User: The target is dihydrofolate reductase from Pseudomonadota: MTLPLILVVAVADNGVIGRDNRLLWRLRTDLKRFRELTWGKPMIMGRKTFESIGKPLPGRATIVLTREPGFSAEGVHVARGWDEAVAMGQEIAVRMGADAVAVAGGAEIYALALPHVARIHLTQVHTAPEGDAIFPDFDRSAFTETRRSEHPKGADDEHPFTFIDFERRSRSRQG

The starting minibinder is: DFEEIIEKYRKTGDVEKLREELKKFIEELGKLSEEEVQRIAKELEELAQKGGSTDEVADKFLEMVKDDPKLYTRAQINILA

All structures and binding effects here are computed, not measured.

The first step is L29F+K70Q+R74P. Binder K70 pairs with target D20, R74 hydrogen-bonds to target E51's backbone, and L29 has no steady partner.

Reply: Predicted affinity is far lower, with no reliable pose. Proline probably disrupts the helix and cannot replace arginine's hydrogen bond, though the other mutations may contribute.

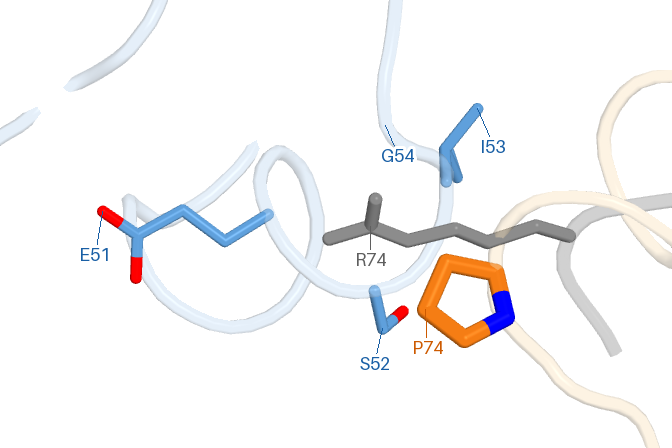
R74P near target E51 and G54, with the old side chain gray, the new orange and target residues blue. The close-ups each come from a single predicted structure, whose polar contacts are dashed; a bond that most other predictions lack is treated as absent in the text.

User: What about K70R+A81V? Besides K70's salt bridge, this alters A81, which rests on target F34.

Reply: It underperforms in silico. V81 adds target L31, R35 and L57, while R70 bonds to D20's backbone instead. Valine may crowd the site, or the lost salt bridge may matter.

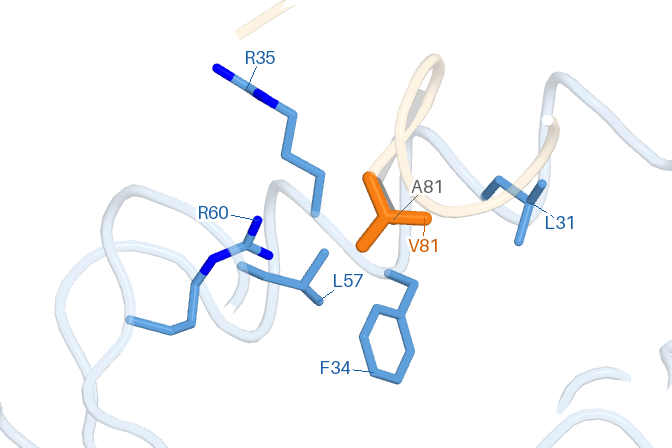
A81V among target L31, F34 and L57.

User: And L62K+Y72I+I77Y? L62 is free of the target, Y72 grazes its R26, and I77 sits against its L23, I53 and L57.

Reply: This is predicted to bind more weakly. Y77 trades target L57 for L31 and S52, while K62 and I72 have no partners. Tyrosine may fit this greasy patch poorly.

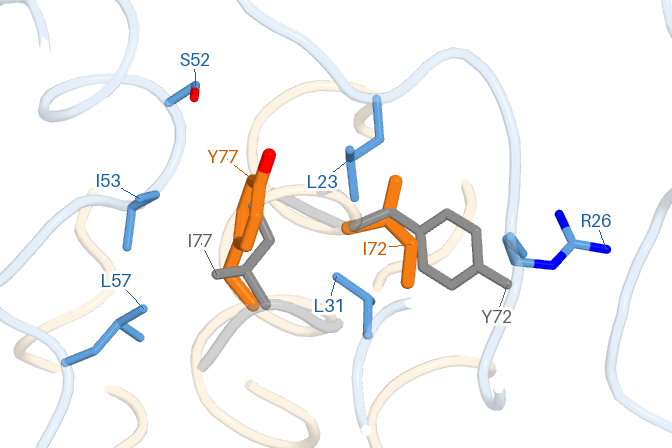
I77Y and Y72I with target L23, R26 and L57.

User: L62F+K70E+T73E? T73 lies against target R22 and L23, bonding to L23's backbone; L62 and K70 are as before.

Reply: Predicted affinity is lower. E73 keeps those contacts and F62 brushes target R28, but E70 leaves D20 for R22, plausibly through charge repulsion. Binder I77 also loses target L23.

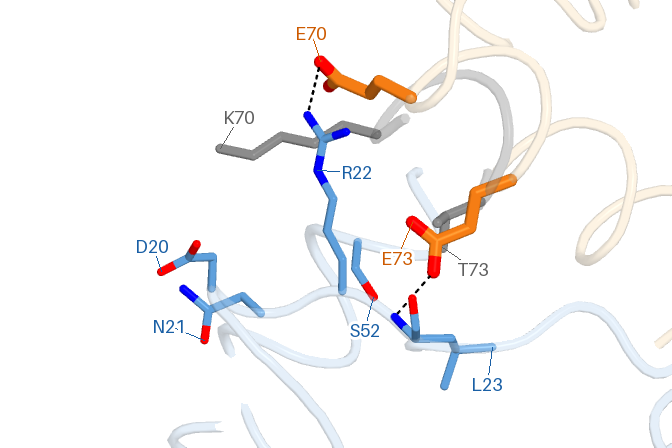
T73E and K70E near target D20, R22 and L23.

User: D59W+R74T+N78D? D59 pairs with target R28, while R74 and N78 bond to the target backbone at E51 and I53.

Reply: It underperforms badly in silico and finds no dependable pose. Disturbing these polar anchors together is the likely cause.

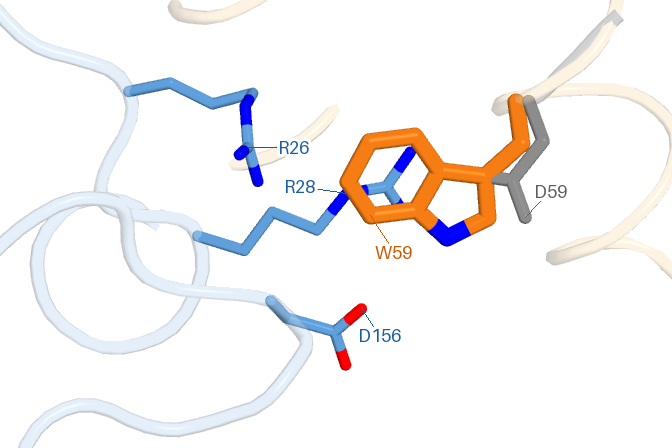
D59W, overlaid on the earlier pose, near target R28 and D156.

User: P69E+R74Q+A81D? P69 leans on target R22, R74 holds E51, and A81 meets F34.

Reply: Much weaker binding is predicted, with the placement uncertain. Aspartate would put charge against a hydrophobic patch, but losing R74 could matter as much.

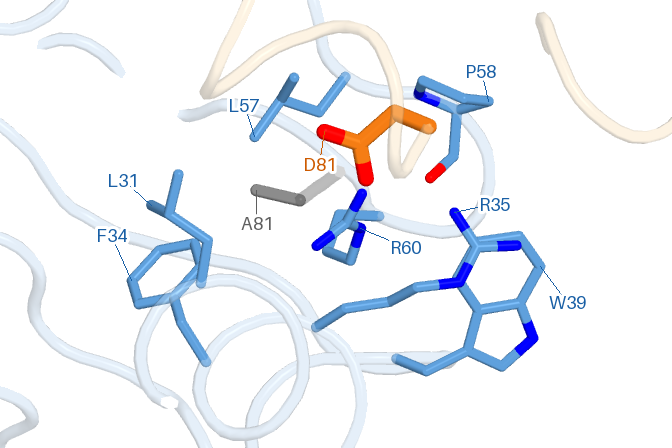
A81D, overlaid on the earlier pose, near target L31 and F34.

User: T73N+R74P+A81S? The original residues contact target L23, E51 and F34, respectively.

Reply: Predicted affinity is again far lower, and no clear pose emerges. Proline in the binding helix is the recurring suspect.

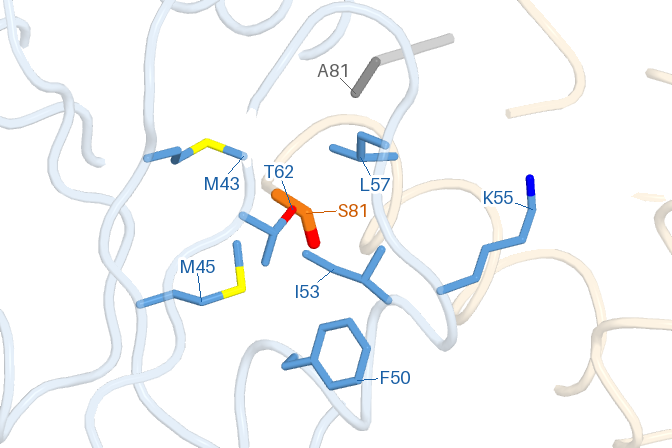
A81S, overlaid on the earlier pose, with target F50, I53 and L57.

User: D67E+D68N? Neither loop residue has a regular target contact.

Reply: The variant underperforms sharply in silico, without a trustworthy pose. The contacts don't explain this.

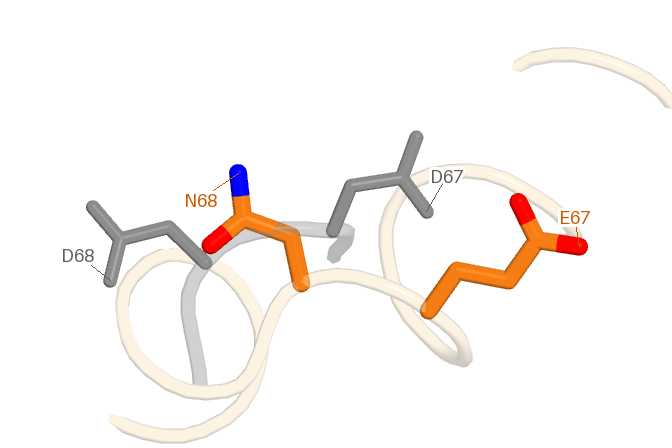
D67E and D68N, with no target residue nearby.

User: E27K+N78Q+L80F? E27 has no partner, N78 touches target I53 and K55, and L80 lies against target R28 and L31.

Reply: This is predicted to bind more tightly and becomes the running best. Q78 keeps its contacts, F80 also reaches target K32, and A81 gains L31; K27 stays unengaged. The larger ring may cover more surface, though its effect isn't isolated.

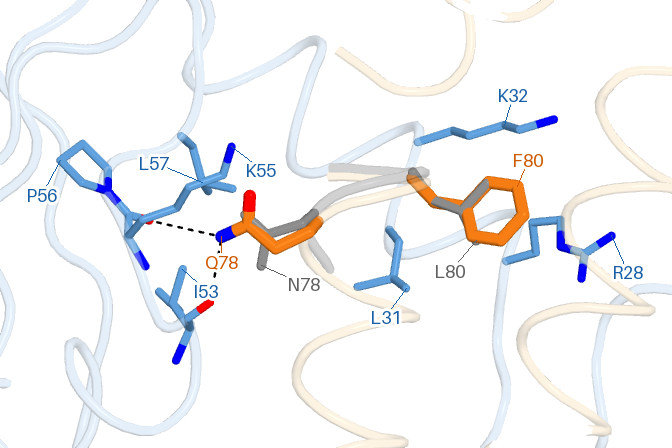
L80F and N78Q with target R28, L31, K32 and I53.

User: From there, F80A+A81S? Both residues touch target L31; F80 also meets R28 and K32, and A81 meets F34.

Reply: Predicted affinity is lower. A80 keeps only L31, and S81 leaves L31 and F34 for R35, L57 and P58. Reduced hydrophobic contact is a plausible reason.

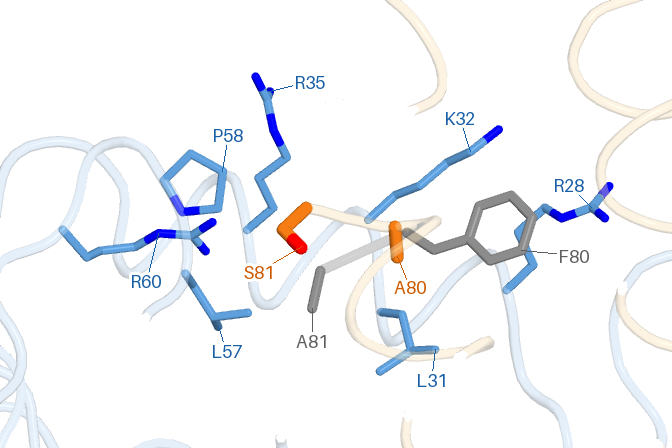
A81S and F80A near target L31, R35 and L57.

User: E28D+L62V+I77L? E28 pairs with target K55, L62 skims R28, and I77 occupies the L23, I53 and L57 patch.

Reply: Predicted affinity is about level, so the running best stays. D28 and V62 disengage and L77 loses L57, but binder D55 gains a salt bridge to target R28, perhaps compensating.

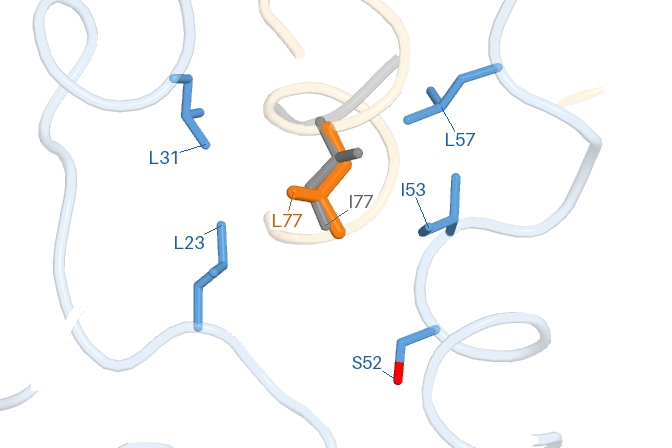
I77L beside target L23, I53 and L57.

User: R74K+Q78K? These residues hydrogen-bond to the target backbone at E51 and I53.

Reply: The pair underperforms in silico. Both bonds vanish: K74 only rests on target S52 and G54, and K78 detaches. Binder E28 also loses its bridge to target K55. Lysine apparently substitutes poorly along this backbone.

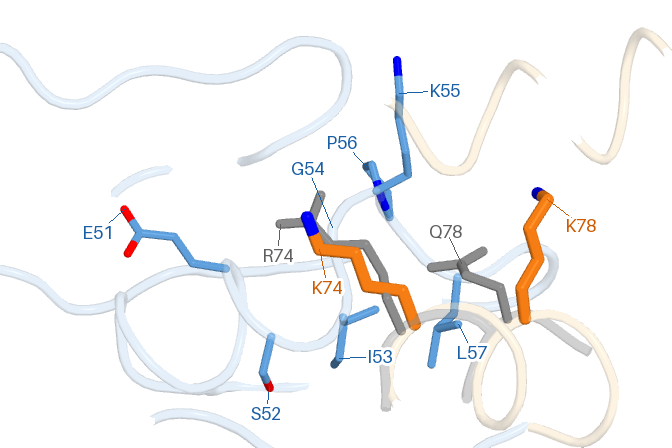
R74K and Q78K along target E51 to K55.

User: A58G+M64Q? Neither helix residue makes lasting contact with the target.

Reply: Predicted affinity is higher, making this the running best. The new residues don't touch the target either, but binder E3 pairs with target R35 and D55 meets R28, while F80 loses K32. The effect seems indirect, perhaps a shift in helix packing.

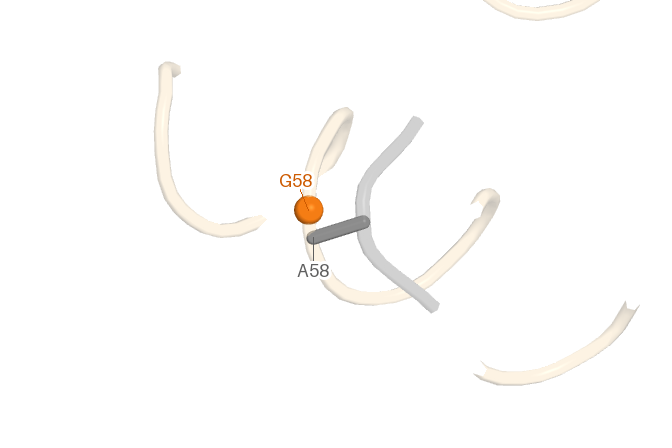
A58G, with no target residue nearby.

User: Building on that, Q38E+S53T+D67E? None engages the target.

Reply: It performs about equally in silico and isn't kept. The replacements also stay clear of the target, which probably explains the tolerance.

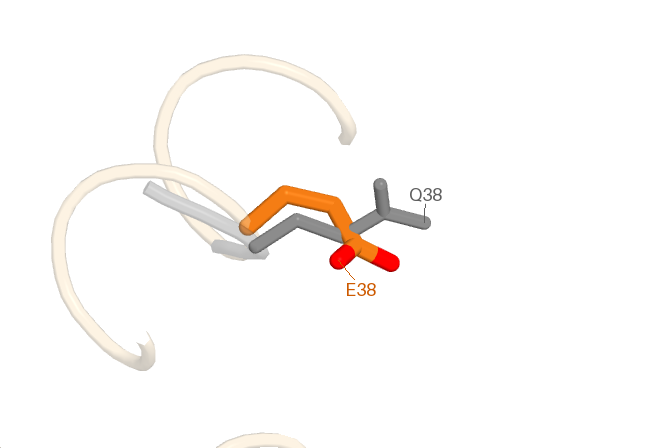
Q38E, with no target residue nearby.

User: D1E+K70S+A81V? D1 pairs with target R35, K70 now only grazes D20, and A81 nestles against L31 and F34.

Reply: Weaker binding is predicted. E1 switches to target K55, S70 meets R22, and V81 adds L57. Valine again gains contact without a predicted benefit, though position 70 changes both times too.

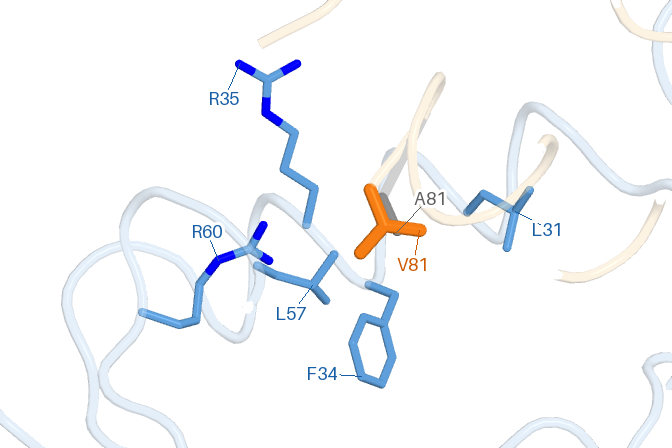
A81V with target L31, F34, R35 and L57.

User: G52A+D67E+D68N? All are loop residues without target partners.

Reply: Predicted affinity is essentially unchanged, they gain no partners, and the running best stands. D67E+D68N is tolerated here, so its earlier penalty may depend on the surrounding sequence or on prediction uncertainty.

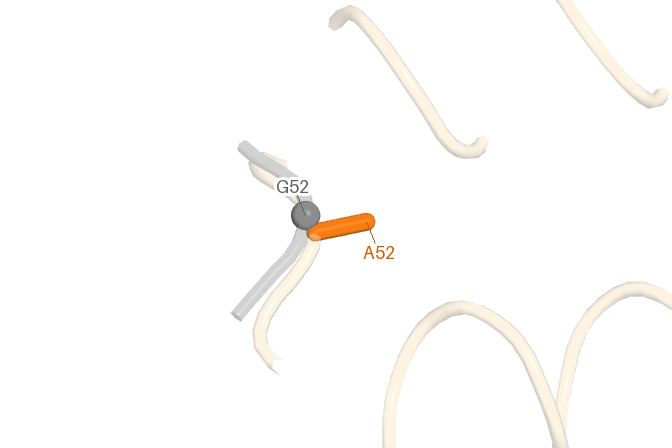
G52A, with no target residue nearby.

User: D59R+L62F? D59 pairs with target R28 but sits near the like-charged D156; L62 brushes R26.

Reply: It is predicted to bind far more weakly. R59 bridges to D156 instead of R28, and F62 has no partner. The R28 pairing appears the more valuable, although L62F may share the cost.

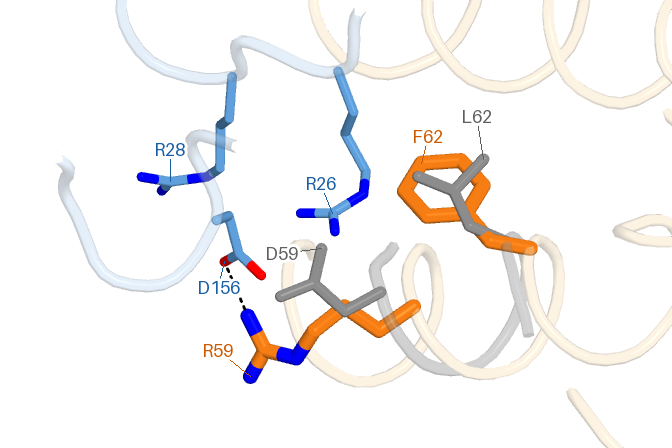
D59R and L62F near target R26, R28 and D156.

User: R74M+I77G? R74 bonds to target E51 and lies on I53 and G54; I77 covers L23, I53 and L57.

Reply: This underperforms in silico. M74 keeps the packing without the hydrogen bond, and G77 scarcely reaches L57. Glycine likely leaves a gap and loosens the helix.

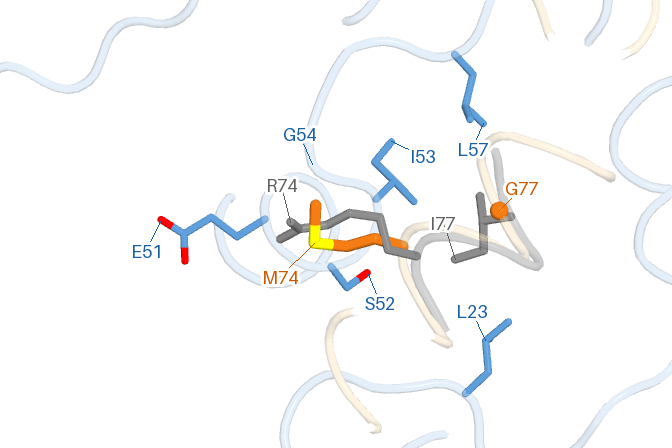
R74M and I77G with target L23, E51, I53 and L57.

User: Which design is best overall, and what does this target want?

Reply: The best carries E27K+A58G+M64Q+N78Q+L80F and is predicted to bind far more tightly than the start: DFEEIIEKYRKTGDVEKLREELKKFIKELGKLSEEEVQRIAKELEELAQKGGSTDEVGDKFLEQVKDDPKLYTRAQIQIFA

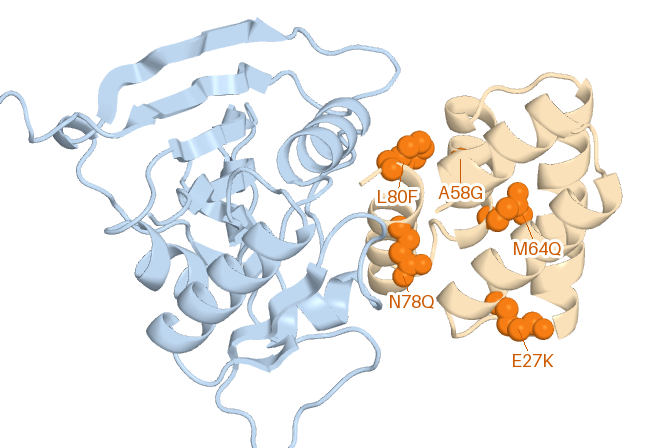
The final complex, target pale blue and binder pale orange, with mutated side chains as orange spheres.

The predictions favor an interface built on the binder's last helix. Isoleucine or leucine at 77 meets target L23 and I53, phenylalanine at 80 covers R28 and L31, and a small alanine at 81 fits against F34. Hydrogen bonds to the target backbone come from T73, R74 and Q78; every variant replacing R74 underperforms in silico, though always alongside other mutations.

Around this core, the predictions favor acidic residues facing the target's basic ones: D59 with R28, D55 with K32, D1 and E3 with R35, and, more dispensably, E28 with K55. They argue against proline at 74, glycine or tyrosine at 77, lysine at 78, enlarging 81 and removing the negative charge at 59, with the caution that each comes from combined mutations.